# Nanobody mutations at a helix and strand surface of a Leptonema DUF6883 protein

The nanobody covered a largely helical surface of its target, a DUF6883 domain-containing protein from Leptonema. There, small and aliphatic side chains lay among serines, bordered by acidic residues and a neighbouring strand.

Target sequence: MNSPAKLPYGDRARIDDSKITDYLLSLSHPVGSGKARFFLALGYDTESLKASLLSLAIAGEVVHHEVSPYGEKYVVDGTIVSPRSKEAYIRTVWIIDRGEKWPRLVTAHPQEAK

Starting nanobody: QVQLQESGGGSVQPGGSLTLSCAASGYPLIVLNSGWFRQAPGKENEGVAAIDGVGRTITYADSVKGRFTISRDNAKDTVYLRMNSLKPEDTAIYYCASVLVNLPWNSGSVYWGQGTQVTVSS

Predicted complex (target, then binder):
Amino acid sequence: MNSPAKLPYGDRARIDDSKITDYLLSLSHPVGSGKARFFLALGYDTESLKASLLSLAIAGEVVHHEVSPYGEKYVVDGTIVSPRSKEAYIRTVWIIDRGEKWPRLVTAHPQEAK
Amino acid sequence: QVQLQESGGGSVQPGGSLTLSCAASGYPLIVLNSGWFRQAPGKENEGVAAIDGVGRTITYADSVKGRFTISRDNAKDTVYLRMNSLKPEDTAIYYCASVLVNLPWNSGSVYWGQGTQVTVSS
């Protein structure tokens, strides 16, 4: 009874466009450039990556749940199918901030399945 | 969950046109790959047209290429099928269907509308 199987309110999940344009698809980002290389190689642009990550918020599996003074963090894993029809197993991190209901994306990266 | 509501079916003479609409609710349309399927009397259900969540990948059955156009309006959460040059063999119940963009059409997780009748006859 510790963690839900699915992200709470995953169908209301939010992704700031800047998280995608300035981080996940930014080749110049000092931390995110490896992630950008990965997603761009799969053929993603801003809209298609947003669609896949929001779909993962709905259908993905919660593999870790953590409570803190600032809210609740959820790690949600699952498979995406890229614009180039490649499957990839992705780890996403979502936060429901204290006092809020809707999860927001923190990060996403490839993950080894299992 | 997703609900899909078709409209725009009816009767038309050969060579005529109809436009079908499918209104989606529950999920934003961007997370759904959507399509149209049809079932004629005595025949198996067949795919007619499909469009991905962002509108970039579009496929058609060979029998409708050049006559039918699928499109989407994400602001209205609506998928359309414009059907031109209709033939008697296009007579069928047309179903709107959607699946999450990360799932295949054969996943068992497809959402279906109730269907709308299209009849092409003199």
């Amino acid at each position: 009874m510790n963690s839900p199987a699915k992200l709470p309110y995953g169908d209301r999940a939010r992704i700031d466009d800047s998280k995608i344009t300035d981080y996940l698809l930014s080749l110049s980002h000092p931390v995110g450039s490896g992630k950008a290389r990965f997603f761009l190689a799969l053929g993603y642009d801003t809209e298609s990556l947003k669609a896949s990550l929001l779909s993962l918020a709905i259908a993905g599996e919660v593999v870790h749940h953590e409570v803190s003074p600032y809210g609740e963090k959820y790690v949600v894993d699952g498979t995406i199918v890229s614009p180039r029809s490649k499957e990839a197993y992705i780890r996403t991190v979502w936060i429901i901030d204290r006092g809020e209901k809707w999860p927001r994306l923190v990060t996403a990266h490839p993950q080894e399945a299992k | 969950q997703v609900q899909l509501q078709e409209s725009g079916g009816g009767s038309v003479q050969p060579g005529g046109s109809l436009t079908l609409s499918c209104a989606a609710s529950g999920y934003p349309l961007i997370v759904l790959n959507s399509g149209w399927f049809r079932q004629a009397p005595g025949k198996e259900n067949e795919g007619v047209a499909a469009i991905d969540g962002v509108g970039r990948t579009i496929t058609y059955a060979d029998s409708v290429k050049g006559r039918f156009t699928i499109s989407r309006d994400n602001a209205k959460d609506t998928v359309y099928l414009r059907m031109n040059s209709l033939k008697p063999e296009d007579t069928a119940i047309y179903y709107c269907a959607s699946v999450l963009v990360n799932l295949p059409w054969n996943s068992g997780s497809v959402y279906w509308g109730q269907g709308t009748q299209v009849t092409v006859s003199s």

All structures and outcomes were computed rather than measured, with each mutation judged by how a structure prediction model scored the interface. Numbering is sequential along each chain and follows no antibody scheme.

In the starting model, CDR1 of the binder laid Y27 against target D11 and I58, I30 against A51, and V31 against L54 and S55. In CDR2, V54 met target E47 and S48, and R56 formed a salt bridge with D45. In CDR3, L100 rested on target I58, while N102 touched I80 and hydrogen-bonded to S52, S55 and the backbones of S52 and V81. Each mutant was compared with the parent sequence, meaning the best design up to that point.

## 1. V31I+G53A

V31I+G53A left predicted binding essentially unchanged, and the starting sequence remained the parent. The larger I31 in CDR1 still reached target L54 but no longer S55, and binder I30 lost target A51. Binder L100 and N102 gained packing against target S55 and S52, respectively. Position 53 in CDR2 made no lasting contact as either residue.

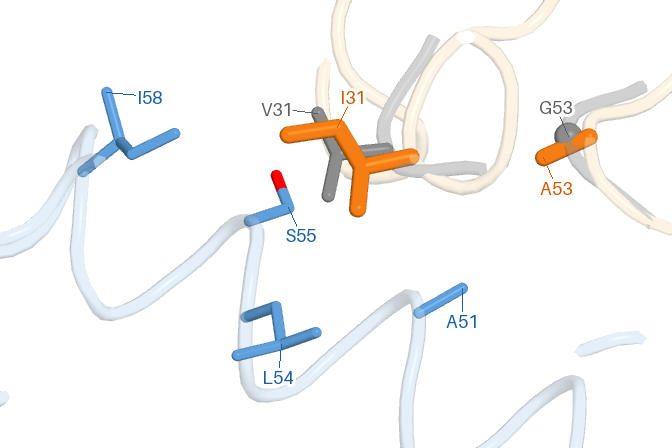
V31I+G53A with target A51, L54, S55 and I58, showing old side chains in gray, new ones in orange and target residues in blue. These views use one predicted model apiece and draw its polar contacts as dashes; the text counts only contacts that most of the models share.

## 2. P104R+S109N

P104R+S109N was far superior by the score and became the parent sequence. In CDR3, P104 had made no persistent contact, whereas R104 lay against target V81, hydrogen-bonded to the S85 backbone and formed a salt bridge with E87. Position 109 stayed out of contact. The long cationic side chain reaching these strand residues was the likelier cause, although this mutant did not separate the two mutations.

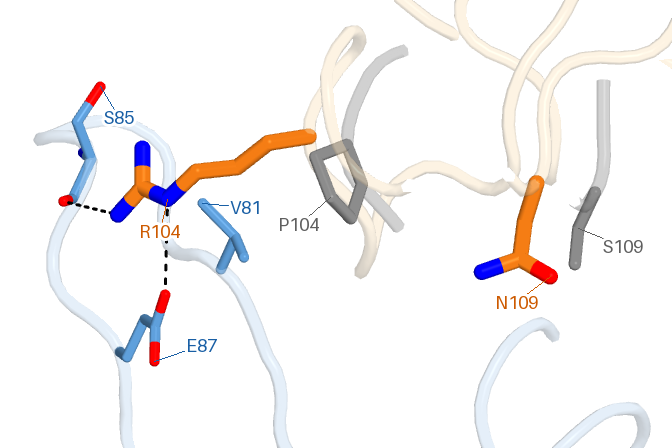
P104R+S109N with target V81, S85 and E87.

## 3. R56Q+L100F

Predicted binding was greatly reduced by R56Q+L100F. In the parent, binder R56 paired with target D45, and L100 only grazed S55 and A59. The mutant could not be placed reliably on the target, so its contacts were unknown. Either the lost charge or the added aromatic bulk could have been responsible.

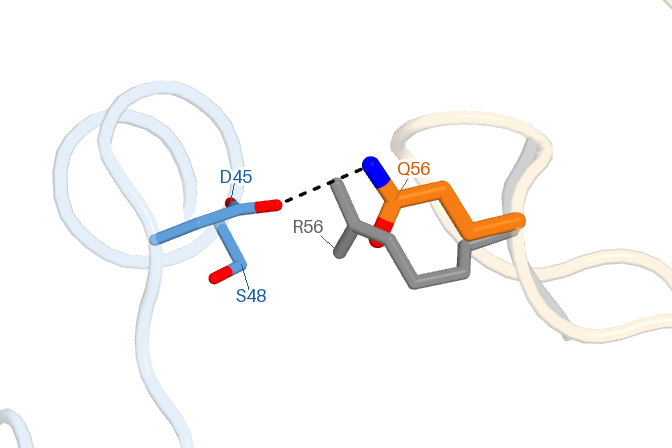
R56Q with target D45 and S48.

## 4. N102A

N102A was expected to hurt binding. The binder's asparagine had hydrogen-bonded to target S55 and to both the side chain and backbone of S52. Alanine still touched target I80 and used its own backbone to bond with S55 and V81, but the bonds to S52 disappeared. Backbone bonds apparently could not fully replace the side-chain amide.

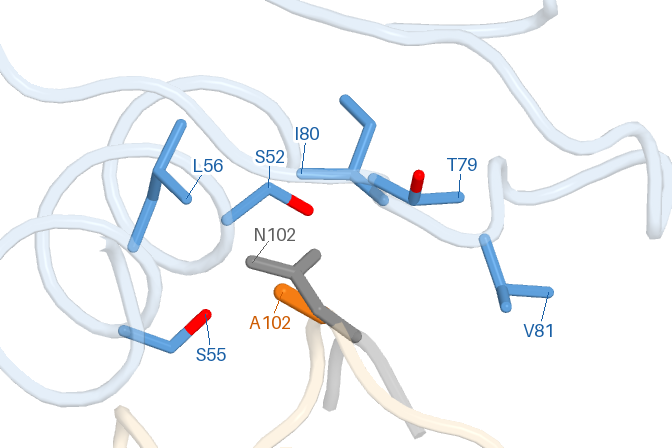
N102A among target S52, S55, I80 and V81.

## 5. V101S

The predicted effect of V101S was strongly negative. This CDR3 valine had rested on target A51, and serine exchanged that contact for a hydrogen bond to S55. Binder I30 also lost A51, and N102 lost its bonds to S52 while gaining one to the T79 backbone. The valine may both cover a nonpolar spot on the helix and hold its neighbour in position.

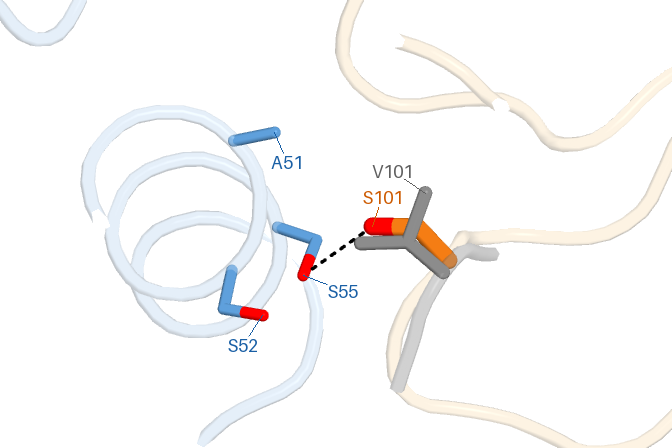
V101S beside target A51, S52 and S55.

## 6. N102D

N102D was far inferior to the parent by the score. Binder D102 retained target S55 and I80 and bonded to the V81 backbone, but no longer engaged S52. Aspartate matches asparagine in size, yet its charged side chain cannot donate a hydrogen bond. Partly burying that charge may explain why it fared worse than alanine.

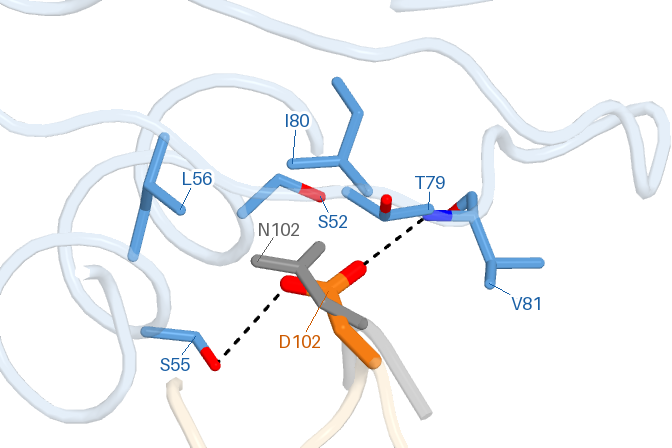
N102D with target S52, S55, I80 and V81.

## 7. V54L+N102Y

V54L+N102Y reduced predicted binding. In CDR2, L54 added target S48 to the existing contact with E47. Binder Y102 lay against target A51 and S52 and made a main-chain bond with V81, but lacked the asparagine's bonds to the serines. Binder V101 and L103 also shifted contacts, suggesting that CDR3 adjusted around the ring, although neither mutation was tested alone.

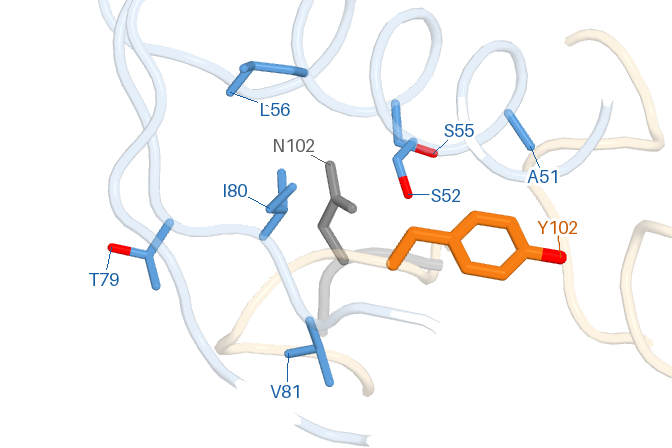
N102Y with target A51, S52, S55 and V81.

## 8. P28N+N102Q

P28N+N102Q was expected to hurt binding considerably. In CDR1, replacing P28 removed a faint contact with target D11. Binder Q102 sat against target S55 and I80 and bonded to the L56 and T79 backbones instead of the serines. One extra methylene probably carried the amide past its former partners, though P28N may have contributed to the loss.

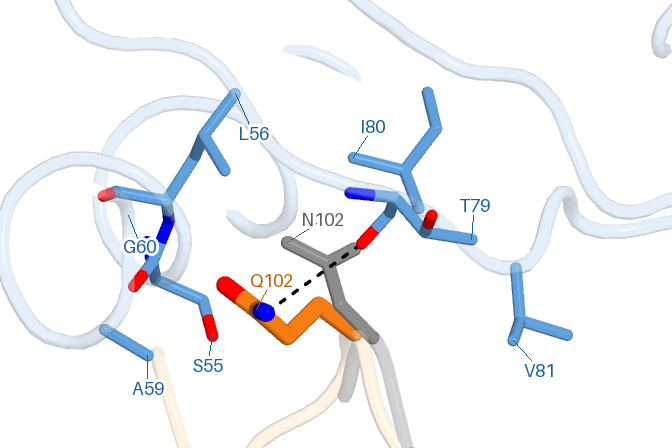
N102Q among target S55, L56, T79 and I80.

## 9. V54L+N102W

For V54L+N102W, predicted binding was sharply reduced. No dependable binding geometry emerged to compare with the parent, where binder V54 met target E47 and N102 engaged the serines. Because this mutant differed from the less damaging V54L+N102Y only at position 102, tryptophan appeared harder to accommodate than tyrosine.

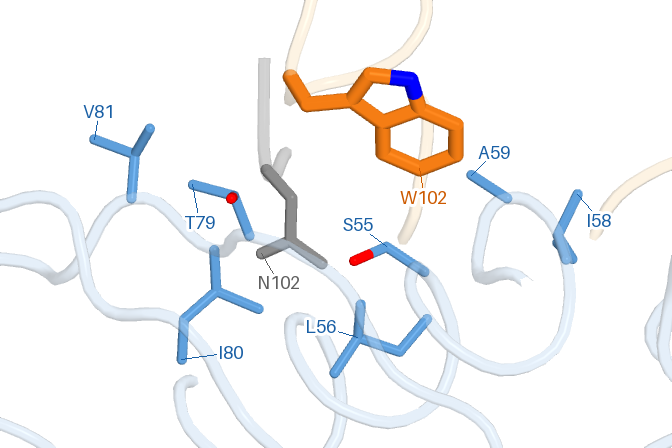
N102W with target S55, L56, I80 and V81.

## 10. R56Y+L103A

R56Y+L103A had a large negative predicted effect. Binder Y56 touched and hydrogen-bonded to target D45, but a neutral phenol could not preserve the salt bridge. In CDR3, A103 lost the leucine's marginal contact with target V81. The missing charge pair was a plausible cause, but the cost could not be divided between the mutations.

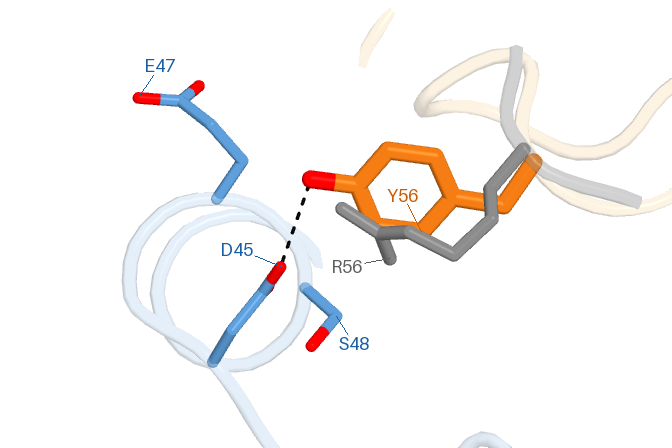
R56Y with target D45, E47 and S48.

## 11. R104V

R104V was inferior by the score. The short, nonpolar valine made none of the arginine's contacts with target V81, S85 and E87. Since binder N109 was still present, this supported the view that R104 had contributed to the earlier gain.

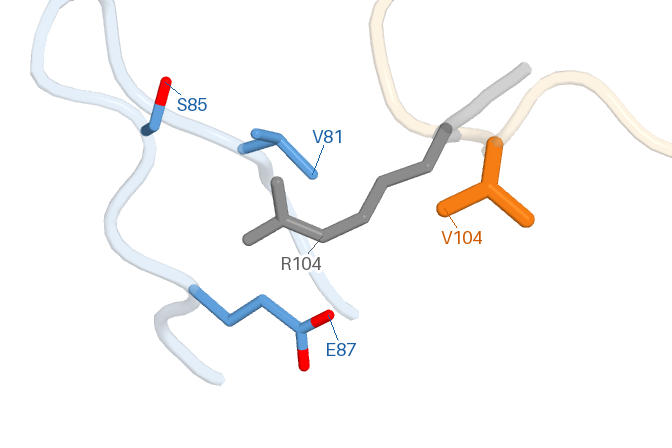
R104V beside target V81, S85 and E87.

## 12. P28K+R56S

P28K+R56S greatly reduced predicted binding. Neither new residue held a contact, so the binder lost both its light touch on target D11 and its salt bridge with D45. Serine is uncharged and was presumably too short to reach the aspartate, while removing the proline might also have loosened CDR1.

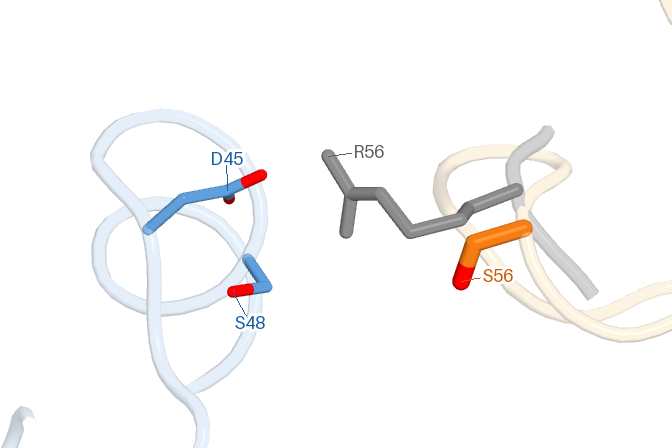
R56S with target D45 and S48.

## 13. L103R

L103R improved predicted binding and was carried forward with P104R+S109N as the new parent sequence. Binder L103 had only brushed target V81, and R103 made similarly slight contact with A59 and V81. No new salt bridge or hydrogen bond appeared at this position, and its contacts did not explain the gain.

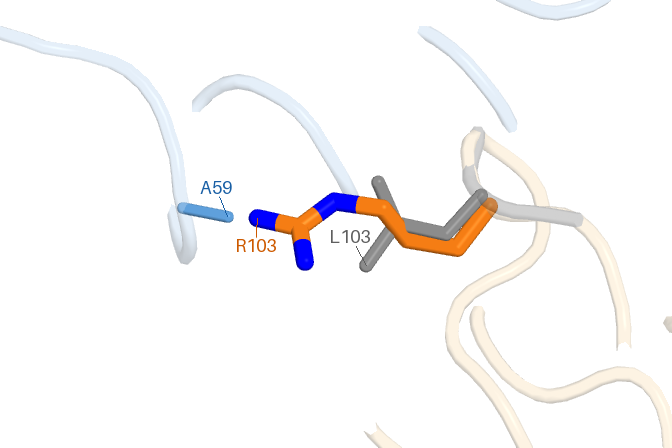
L103R near target A59.

## 14. I30V+R104Q

Against the new parent, I30V+R104Q was far inferior by the score. Shortening binder I30 turned its packing on target A51 into glancing contacts with A51 and L54. Binder Q104 merely skimmed target V81 and lost the bonds to S85 and E87. Contacts thus thinned on both helix and strand, and both losses may have counted.

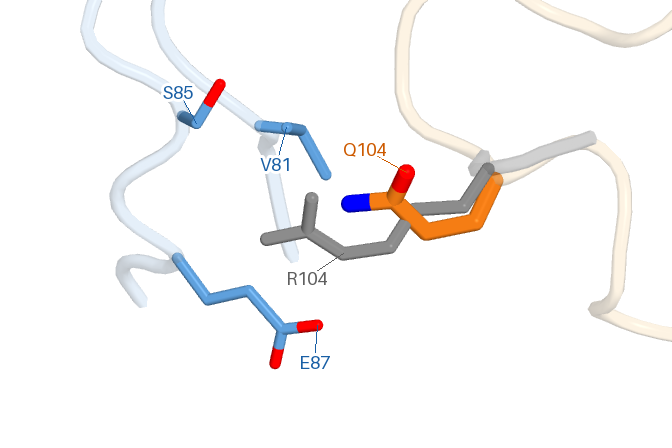
R104Q with target V81, S85 and E87.

## 15. R104S

The predicted effect of R104S was negative. Serine gave up the contacts with target V81, S85 and E87, and a new bond from binder N102 to the V81 backbone did not compensate. Together with R104V, this suggested that the position depended on arginine's reach and charge, which neither small residue offered.

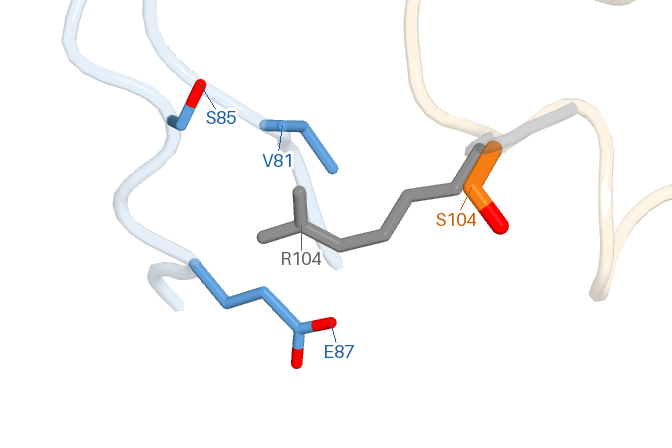
R104S beside target V81, S85 and E87.

## 16. Y27K+V31F

Y27K+V31F was expected to hurt binding severely. In the parent, binder Y27 lay on target I58, and V31 fitted against L54, S55 and I58. The mutant's placement was too uncertain to assign contacts. Lysine may have removed useful aromatic packing, or phenylalanine may have crowded the helix.

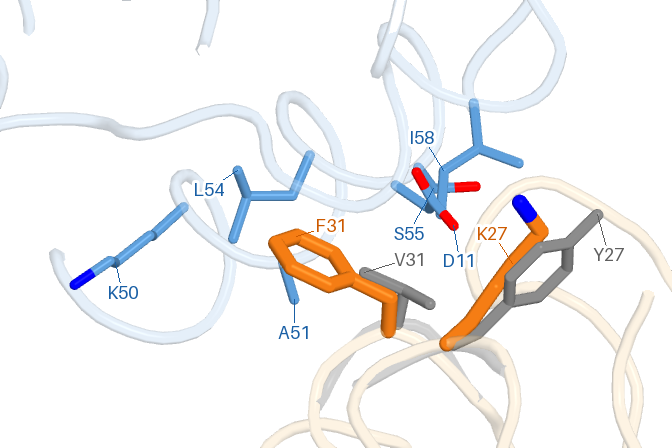
Y27K+V31F laid onto the parent's pose, with target D11, L54, S55 and I58.

## 17. L100Y+V101L

Predicted binding was much reduced with L100Y+V101L. Binder L100 had been at the fringe of target S55 and A59, and V101 had covered A51. The model found no convincing arrangement for this mutant. Enlarging two adjacent CDR3 residues so near the helix could have prevented a close approach.

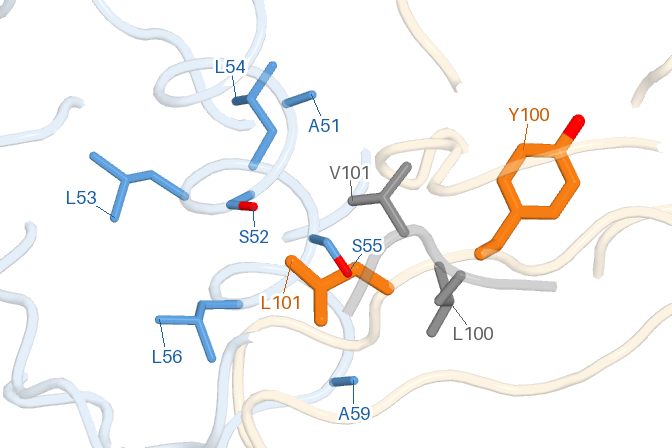
L100Y+V101L superimposed on the parent's pose, with target A51, S55 and A59.

## 18. R56Y

R56Y alone was inferior by the score. In this parent, binder R56 formed salt bridges with both target D45 and E47. Tyrosine instead lay against D45 and hydrogen-bonded to it and to the S48 backbone. Binder V54 moved from target E47 to S82 and P83, and N102 lost its bonds to S52. Neutral hydrogen bonds seemed a poor substitute for a positive charge beside two carboxylates.

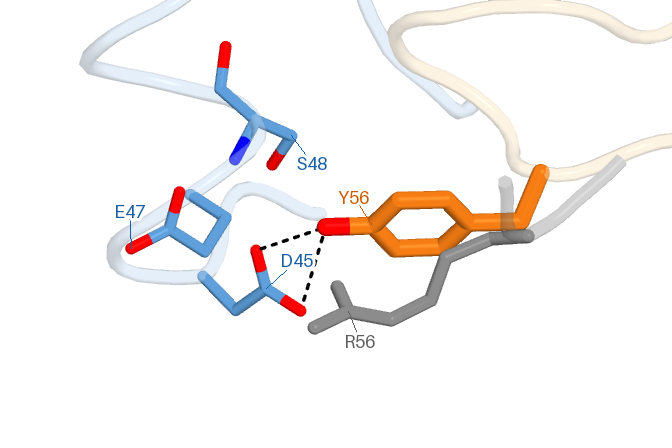
R56Y among target D45, E47 and S48.

## 19. V31I

V31I on its own reduced predicted binding. Binder I31 kept the valine's contacts with target L54, S55 and I58, but N102 lost its hydrogen bond to S55. The added bulk may have disturbed the fit around that shared serine. The same mutation had been neutral alongside G53A in the starting sequence, so its cost appeared to depend on context.

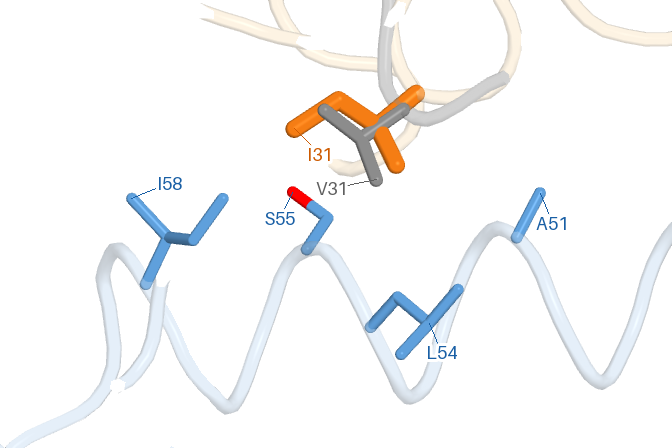
V31I with target A51, L54, S55 and I58.

## The best design and what the predictions favored

The best design was mutant 13, carrying L103R+P104R+S109N. It was far superior to the starting nanobody by the score, and its interface was predicted with moderate confidence.

Final nanobody: QVQLQESGGGSVQPGGSLTLSCAASGYPLIVLNSGWFRQAPGKENEGVAAIDGVGRTITYADSVKGRFTISRDNAKDTVYLRMNSLKPEDTAIYYCASVLVNRRWNSGNVYWGQGTQVTVSS

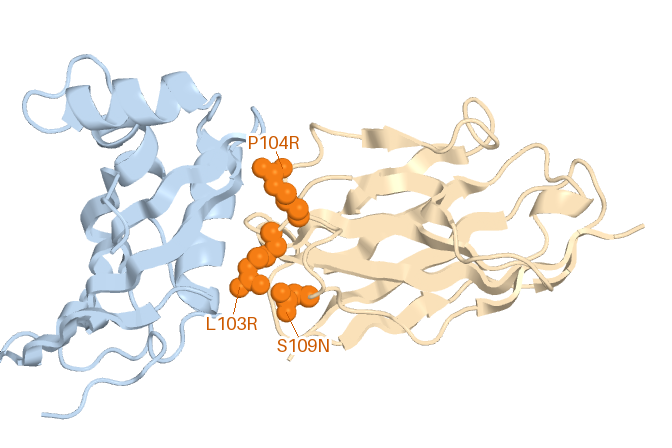
The whole final complex, with the target in pale blue, the binder in pale orange and side chains that differ from the start as orange spheres.

The predictions favored a binder with long, positive side chains at two acidic sites: R56 at target D45 and E47, and R104 at target E87, where it also engaged V81 and the S85 backbone. Every neutral replacement tested alone at either position was unfavorable. Arginine was also preferred to leucine at binder position 103, for no evident structural reason, while the contribution of N109 was never isolated.

At binder position 102, the predictions favored asparagine, whose short, neutral amide bonded to target S52 and S55 while lying against I80. Along the helix, they favored aliphatic side chains of modest size, with I30 and V101 on target A51 and V31 on L54, S55 and I58, alongside the aromatic Y27 on I58. They argued against serine at position 101 and against removing the amide or introducing a negative charge at 102. Extra bulk at positions 31 and 100 to 102 also appeared best avoided, although most of that evidence came from paired mutations.